# Shaping a helical minibinder against a pyruvate dehydrogenase subunit

The target was a bacterial dihydrolipoyllysine-residue acetyltransferase, a component of the pyruvate dehydrogenase complex. The sequence used may cover only part of the protein.

Target sequence: MGLEKINMPQLGESVTEGTISTWLVQPGDKVNKYDPIAEVMTDKVNAEVPSSFSGTIKELVASEGDTISVGELMCYVEVEGAGSSEEKTEEPAAEKQASQDDVQQQVEKSRYRRKIRRRKGIHLPS

The binding site combined a stretch of strand with neighbouring loops. The binder had 66 residues, arranged as two helices joined by a loop.

Starting binder: SEEEKEIAEIIKELKELKEFIQFYYNLIKKVKNEKARKRLEKKLNKLIEEFFEKLKRLKELMKEAQ

A model of the two together, with the target as the first chain:
């Protein structure tokens, strides 16, 4: 698993910045490369920013209403095999460090569900 | 004047629209996800329509200036 940056792309030669009008994704969303992740507005043109990677949105750094320059960080995406294990194997070698803090999706899911049950003790029918 | 202000604004918008159209045109060639491609194609078509509509308006204003 690797953490990659998605920066504001060069949408056009004369475009040096844009204002985020709407995020189209949220942390935890899975995206494919080129999927739209945000709408940005320049002078009067509204454009969609495509994802530079396939993966899972990790964190939105810029907020709606922020004006960001070309090359400025917008969000983080967690990408499988970011320069290491190709994901069909998911080799523990790269995961030995991830294993120690190894809290990828499975740990997060378990922690979330247990936190909700213990806090409320609610019996949901579904 | 009001017309001169509008002409300057339209020229700026046309430049940005052209750049975005080129960006989306090249991006769509790379997109493999059919749903994402259709979304982008719809956006591209809207940008193209907006471009020609503003171009038409610019030509009308320039005709008055002649």
């Amino acid at each position: 698993m690797g953490l990659e940056k998605i920066n504001m792309p060069q949408l056009g030669e004369s475009v040096t910045e844009g204002t985020i009008s709407t995020w189209l994704v949220q942390p935890g969303d899975k995206v494919n490369k080129y999927d739209p992740i945000a709408e940005v507005m320049t002078d009067k043109v509204n454009a969609e920013v495509p994802s530079s990677f396939s993966g899972t949105i990790k964190e939105l750094v810029a907020s709606e209403g922020d004006t960001i320059s070309v090359g400025e960080l917008m969000c983080y995406v967690e990408v499988e095999g970011a320069g290491s294990s190709e994901e069909k194997t998911e080799e523990p070698a790269a995961e030995k460090q991830a294993s120690q803090d190894d809290v990828q999706q499975q740990v997060e899911k378990s922690r979330y569900r247990r936190k909700i049950r213990r806090r409320k003790g609610i019996h949901l029918p579904s | 004047s009001e017309e001169e202000k509008e002409i300057a604004e339209i020229i700026k918008e046309l430049k940005e629209l052209k750049e975005f159209i080129q960006f989306y045109y090249n991006l769509i060639k790379k997109v493999k996800n059919e749903k994402a491609r259709k979304r982008l194609e719809k956006k591209l078509n809207k940008l193209i329509e907006e471009f020609f509509e503003k171009l038409k308006r610019l030509k009308e204003l320039m005709k008055e200036a002649q």

On the target, the site included a loop from Gln10 to Val15, a patch around Tyr34 and Pro36, and the charged pair Asp43 and Lys44, which led into a strand from Val45 to Pro50. All structures and outcomes here were predicted by a model, and none was checked by experiment. Each candidate was made from the incumbent, the best design so far, and compared with it. Mutations were carried forward only when a candidate became the incumbent.

## Helix 1 and the charged positions around it

The first candidate carried K18R and F20V in helix 1. The starting design could not be placed reliably on the target, so the old contacts were unknown. The candidate was a better predicted binder and became the incumbent. Binder Val20 rested against target Val45, while binder Arg18 found no lasting partner. A compact hydrophobic side chain may have fitted that strand better than a ring, although neither mutation was tried alone.

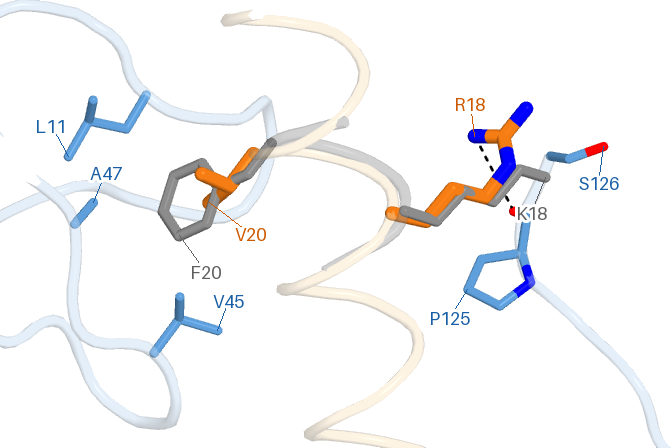
F20V and K18R with target Leu11, Val45 and Ala47; old side chains are gray, new ones orange and target residues blue. Dashes in these pictures mark polar contacts in a single prediction; only those that persist from model to model count as bonds in the text.

E19Y and R39M replaced two charged residues. Binder Glu19 had lain along target Gly12 to Ser14, hydrogen bonding to the loop's backbone and to its serine, and binder Arg39 had formed a salt bridge with target Asp35. The pair was expected to hurt greatly. No dependable binding arrangement emerged, plausibly because two polar anchors disappeared together.

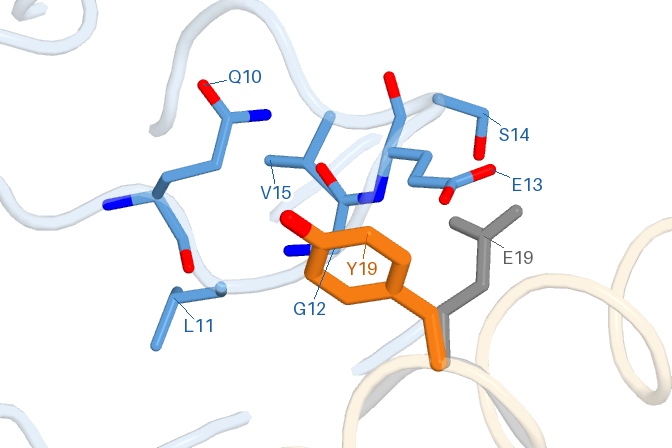
E19Y overlaid beside target Gly12, Glu13 and Ser14.

K32R changed a binder loop residue with no regular contact, while R39Y replaced the partner of target Asp35. This candidate was less likely to bind, by the model. Its position on the target was uncertain, and the lost salt bridge was a reasonable suspect.

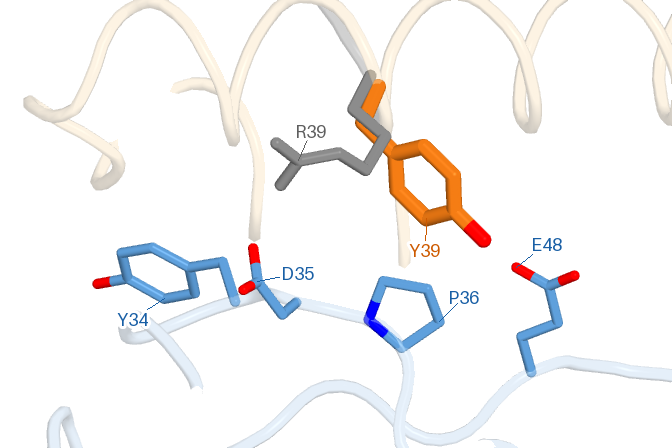
R39Y overlaid beside target Tyr34, Asp35, Pro36 and Glu48.

L17E, I21V, V31I and R37A came together. Binder Leu17 had touched target Val45 and binder Val31 had touched target Tyr34; the other two had no consistent partners. The result was a poorer predicted binder. Both contacts survived, but the binder shifted and its Leu55 met target Pro125. Placing a carboxylate against a valine may have been costly, since charged groups resist losing their surrounding water.

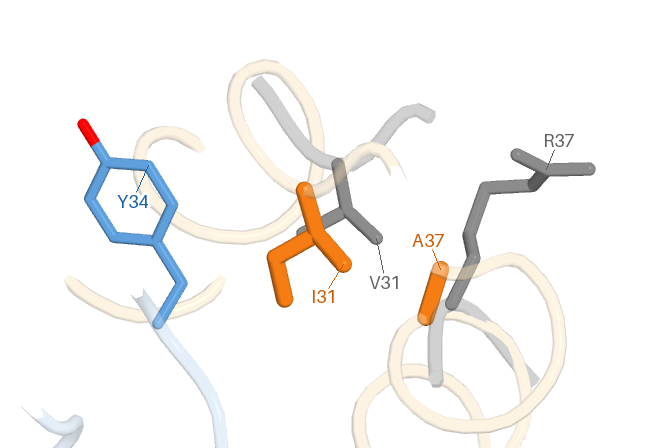
V31I and R37A with target Tyr34.

L14Q and K59Q altered one position in each helix, neither in sustained contact with the target. They were expected to hurt. The glutamines also stayed out of contact, and although the binder moved, the interface offered no clear explanation.

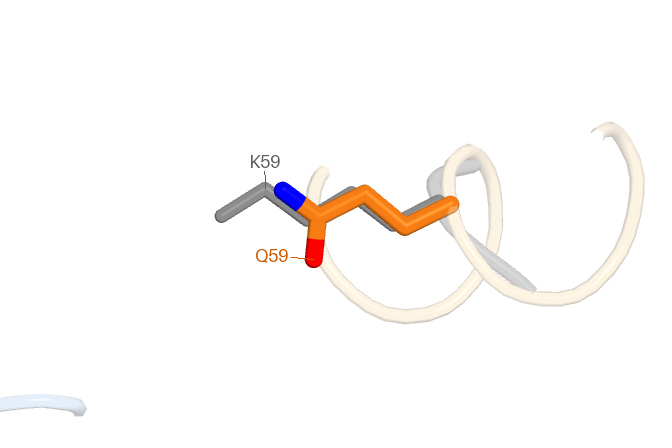
K59Q, with no target residue near enough to draw.

F23I and R37L followed. Binder Phe23 had nestled among target Pro9, Gln10, Leu11 and Pro50, whereas binder Arg37 had no stable partner. This was a far poorer predicted binder, and it could not be docked with confidence. Isoleucine probably could not cover the surface spanned by the flat ring.

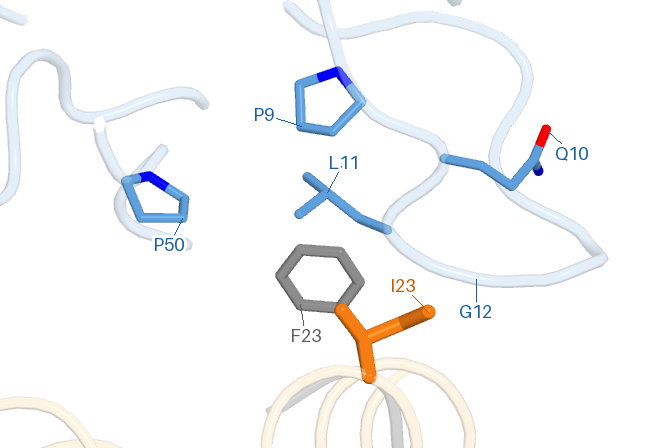
F23I overlaid beside target Pro9, Gln10, Leu11 and Pro50.

The next candidate combined L14R, K15Q, E19H and F23L. In the binder, Leu14 had been unengaged, Lys15 had grazed target Ser14, and Glu19 and Phe23 had held the target loop around Gly12. By the model, it was much less likely to bind. No reliable placement remained, which again suggested a need for the glutamate, the ring or both.

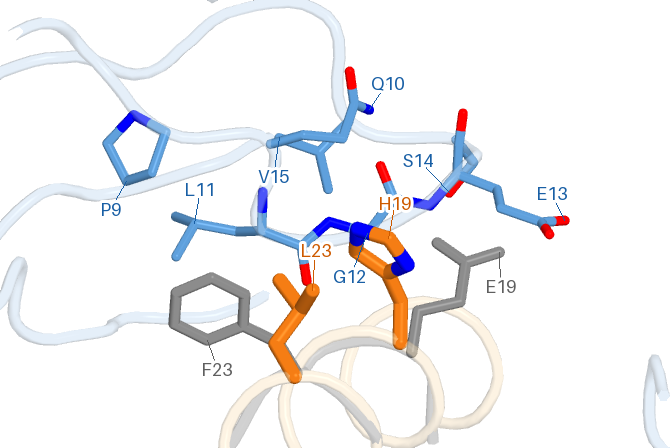
E19H and F23L overlaid beside target Pro9 through Val15.

## Helix 2 and the surface around target Tyr34

R18T and R39Y replaced two binder arginines, the first without a partner and the second paired with target Asp35. The combination was expected to hurt. Binder Thr18 made no lasting contact, while Tyr39 leaned on target Pro36 and hydrogen bonded to target Glu48. These contacts may have been a poor exchange for a positive charge on an acidic surface.

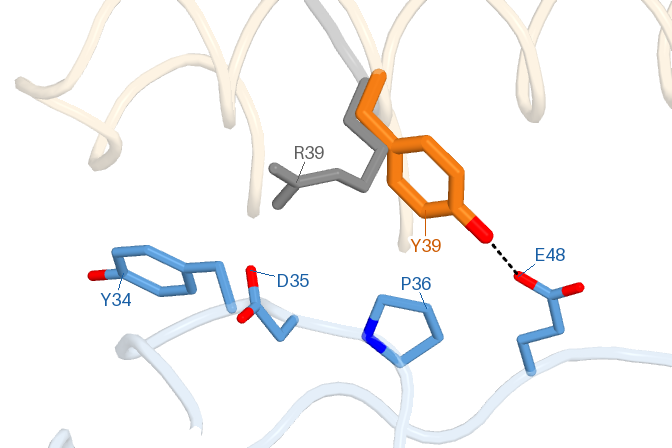
R39Y with target Asp35, Pro36 and Glu48.

Y25A and E34Q changed two binder residues that had no persistent target contact. The candidate was about as likely to bind as the incumbent, by the model, and was not kept. Neither replacement engaged the target, consistent with tolerant positions outside the interface.

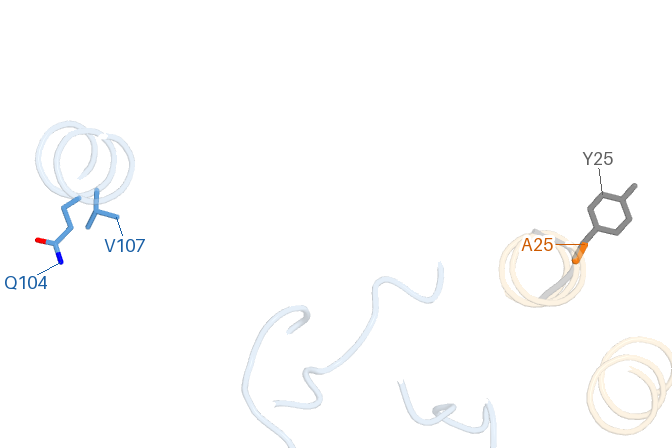
Y25A with target Gln104 and Val107.

I11V, L14F, L40I and K43N spanned both helices. Of the old binder residues, Leu40 had brushed target Tyr34 and Lys43 had lain against target Glu48; the others had no regular partners. This was a poorer predicted binder. Both contacts persisted, but the binder shifted. Its Glu13 gained a salt bridge to target Lys44 and its Leu47 met target Val45, while its Glu9 and Glu16 lost their bonds to that lysine. The mixed exchange implicated no single mutation.

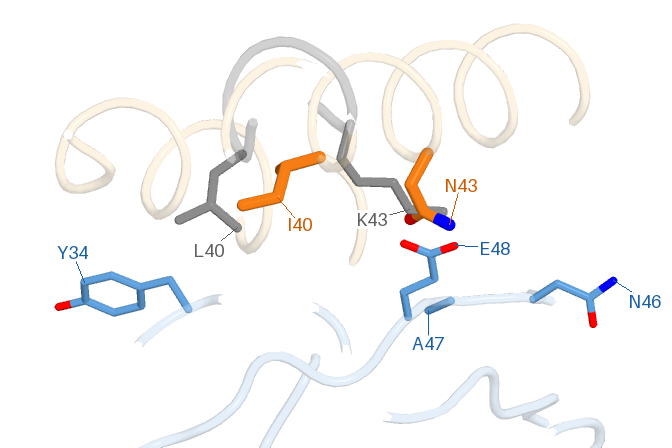
K43N and L40I with target Tyr34, Asn46 and Glu48.

L40Y alone replaced the leucine that had skimmed target Tyr34. It was expected to help, and the candidate became the incumbent. With the binder repositioned, its Tyr40 hydrogen bonded to the backbone of target Tyr34 and pressed against target Pro36. The gain belonged to this one mutation, probably because tyrosine offered both a broad ring and a hydroxyl, which leucine and isoleucine lack.

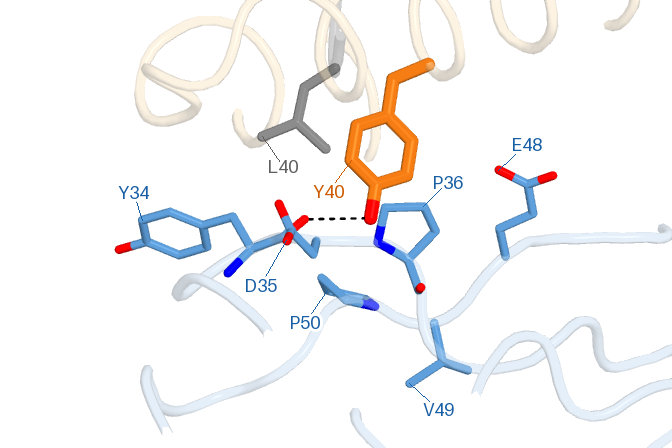
L40Y with target Tyr34, Pro36 and Glu48.

L17H, Y25P, N26M and F52Y were then tried together. Among the old residues, only binder Leu17 had a regular partner, target Val45. The candidate was a better predicted binder and took over as incumbent. Binder His17 kept that contact, Met26 reached target Tyr34, and binder Pro25 and Tyr52 stayed unengaged.

The binder also moved. Its Tyr24 and Tyr40 gained contacts with target Glu48, and its Ala36 replaced its Arg39 against target Pro36. Binder Glu16 lost its hydrogen bond to target Lys44, and binder Leu27 left target Tyr34. The benefit may have come from this overall reseating. Proline usually disrupts helices, so its presence in the group was no general recommendation.

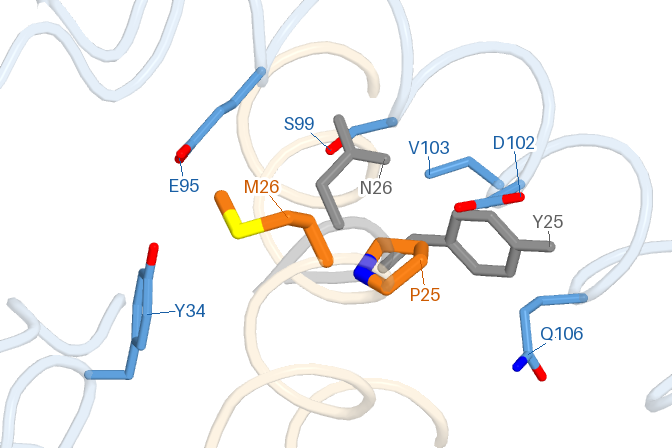
Y25P and N26M with target Tyr34, Asp102 and Val103.

## The middle and far end of helix 1

E19K reversed the charge of the residue bonded to target Glu13 and Ser14, and Y52F restored phenylalanine at a position without contacts. They were expected to hurt badly. Binder Lys19 only grazed target Glu13, and binder Phe52 remained unengaged. Binder Glu16 picked up contacts with the loop, but binder Phe23 lost target Leu11 and binder Tyr24 lost a hydrogen bond to target Glu48. Lysine might have seemed a natural match for the target's nearby glutamate, yet the old hydrogen bonds apparently mattered more than the charge repulsion.

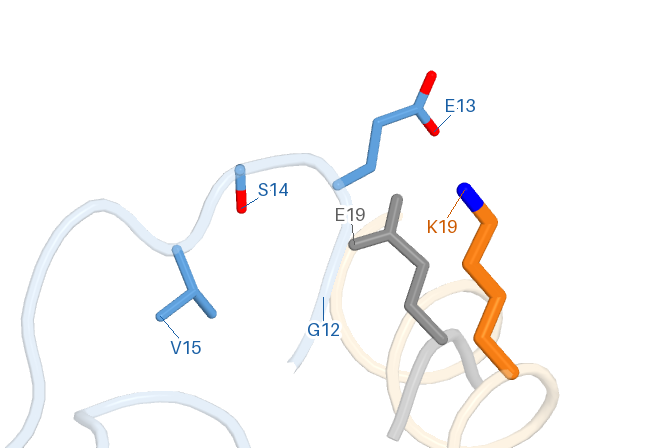
E19K with target Gly12, Glu13 and Ser14.

P25Y and L27Y replaced an unengaged proline and a leucine resting on target Pro50. The model rated this candidate far less likely to bind. Binder Tyr25 found no partner, while Tyr27 touched both target Tyr34 and Pro50. Despite some new packing elsewhere, binder Met26 lost target Tyr34, and target Glu48 lost a hydrogen bond from binder Tyr24 and its contact with binder Tyr40. The larger ring at position 27 may have crowded its neighbours.

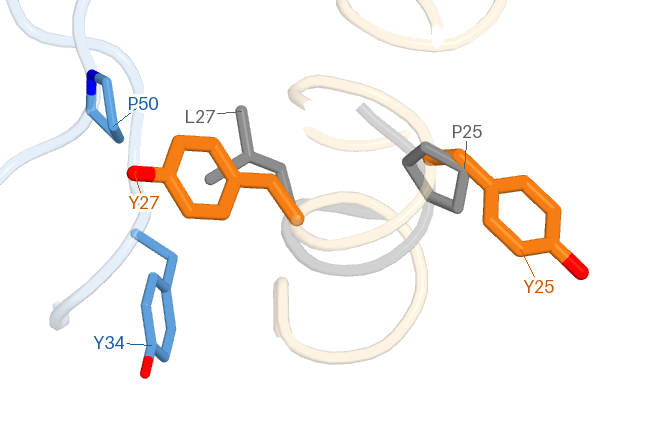
L27Y and P25Y with target Tyr34 and Pro50.

Another candidate joined Y24K, L27Y, R39V and Y52W. Binder Tyr24 had hydrogen bonded to target Glu48, Leu27 had touched target Pro50, and binder Tyr52 had been free. Binder Arg39 by now lay on target Leu24 and formed salt bridges with target Glu39 and Glu48. This was a much poorer predicted binder, with no trustworthy placement. Removing two partners of target Glu48 at once was a likely contributor.

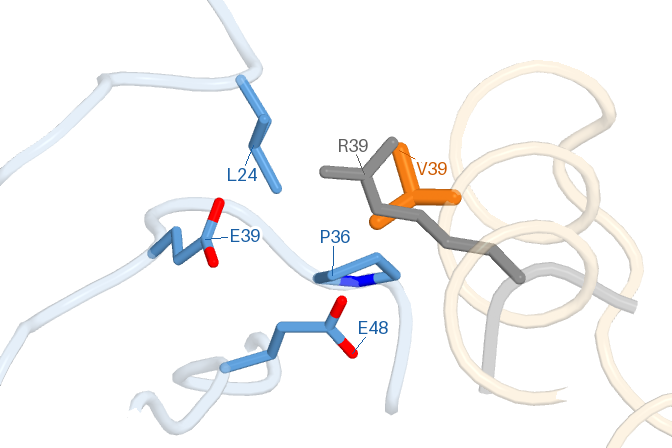
R39V with target Leu24, Pro36, Glu39 and Glu48.

L27F and K30Y put rings where binder Leu27 had met target Pro50 and binder Lys30 had met target Tyr34. They were expected to hurt severely. Both rings touched target Tyr34, and the proline contact remained, but the binder shifted. Its Met26 and Val31 lost that tyrosine as its Tyr40 gained packing there, and its Tyr24 again lost a hydrogen bond to target Glu48. Crowding fitted every candidate with a ring at position 27, though each carried other mutations.

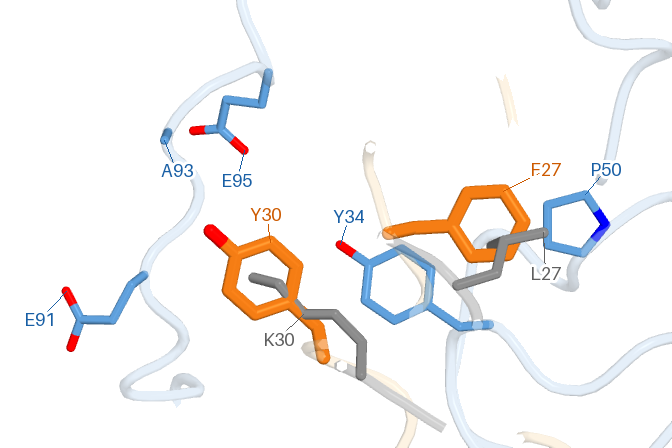
L27F and K30Y with target Tyr34 and Pro50.

## The turn at target Asp43 and Lys44

Among I10T, E16V, Q22P and K46S, only E16V changed an interface residue: binder Glu16 had touched target Ser14 and sat near the like charge of target Asp43. The candidate was a comparable predicted binder, and the incumbent stayed. Binder Val16 lay against target Asp43 and Val45, and binder Arg39 gained target Pro36. However, binder Phe23 lost target Pro50 and binder Met26 lost target Tyr34. Any relief from repulsion may have been offset by these losses or by another proline in the helix.

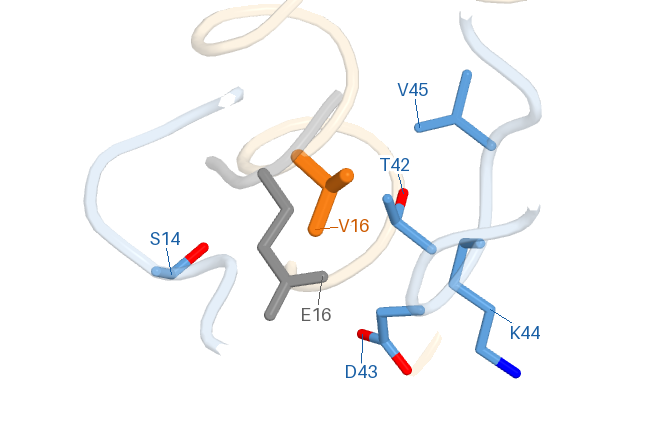
E16V with target Ser14, Asp43 and Val45.

E16T and K30N replaced that same glutamate near target Asp43 and the lysine lying on target Tyr34. This candidate was far more likely to bind, by the model, and became the incumbent. The binder shifted, its Thr16 touching and hydrogen bonding to target Asp43 while its Asn30 kept the tyrosine contact. Turning a repulsion into a hydrogen bond, which valine's side chain could not supply, was the likeliest explanation, although K30N may have contributed.

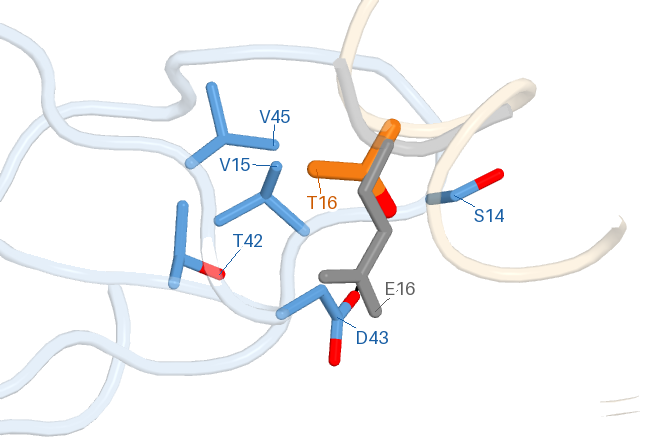
E16T with target Ser14, Thr42 and Asp43.

E13D shortened the binder glutamate that formed a salt bridge with target Lys44, and L47F enlarged a leucine in faint contact with target Val45 and Asn46. The result was a poorer predicted binder. Binder Asp13 kept the bridge, binder Glu9 added another, and binder Phe47 covered target Val45 to Ala47. As the binder moved, however, its Thr16 left target Asp43 for Ser14 and Lys44, and its Lys43 lost a hydrogen bond to target Asn46. The added contacts seemingly came at the expense of better placed ones.

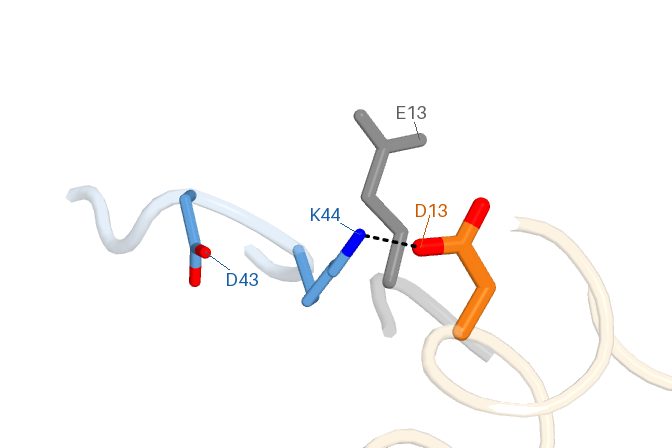
E13D with target Asp43 and Lys44.

## The interface as a whole

The best design was the incumbent that gained E16T and K30N, on top of K18R, F20V, L40Y, L17H, Y25P, N26M and F52Y. It was a far better predicted binder than the start, with a confidently modelled interface.

Final binder: SEEEKEIAEIIKELKTHREVIQFYPMLIKNVKNEKARKRYEKKLNKLIEEFYEKLKRLKELMKEAQ

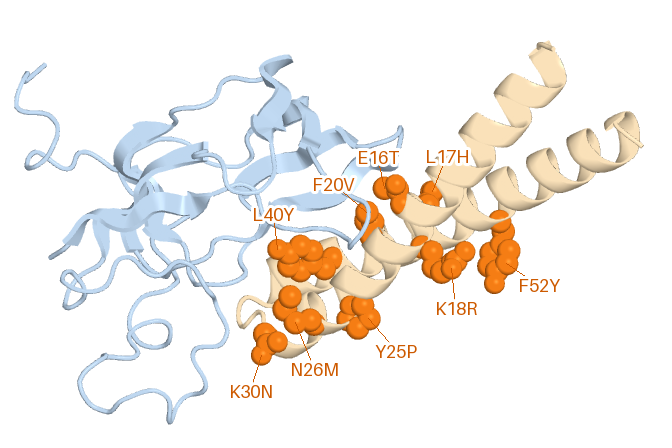
The final complex, with the target pale blue, the binder pale orange and side chains that differ from the start as orange spheres.

Along binder helix 1, the predictions favored a small, neutral hydrogen-bond donor at 16 facing target Asp43, and glutamate at 19 bonding to target Glu13 and Ser14. They favored a compact hydrophobic residue at 20 against target Val45, phenylalanine at 23 across target Leu11 and Pro50, tyrosine at 24 bonding to target Glu48, and leucine at 27. Binder Lys12 and Glu13 complemented the charges of target Asp43 and Lys44.

On helix 2, they favored arginine at 39 for target Glu39 and Glu48, tyrosine at 40 for target Pro36 and the backbone of Tyr34, and lysine at 43 beside target Asn46. Only L40Y was tried alone, so the other preferences were inferred from contacts and grouped mutations.

The predictions argued against replacing binder Glu19, Phe23 or Arg39, against acidic residues at 16 or 17, and against rings at 27 or, more tentatively, 47. Extra packing was generally not expected to help when it displaced existing hydrogen bonds to target Asp43, Asn46 or Glu48.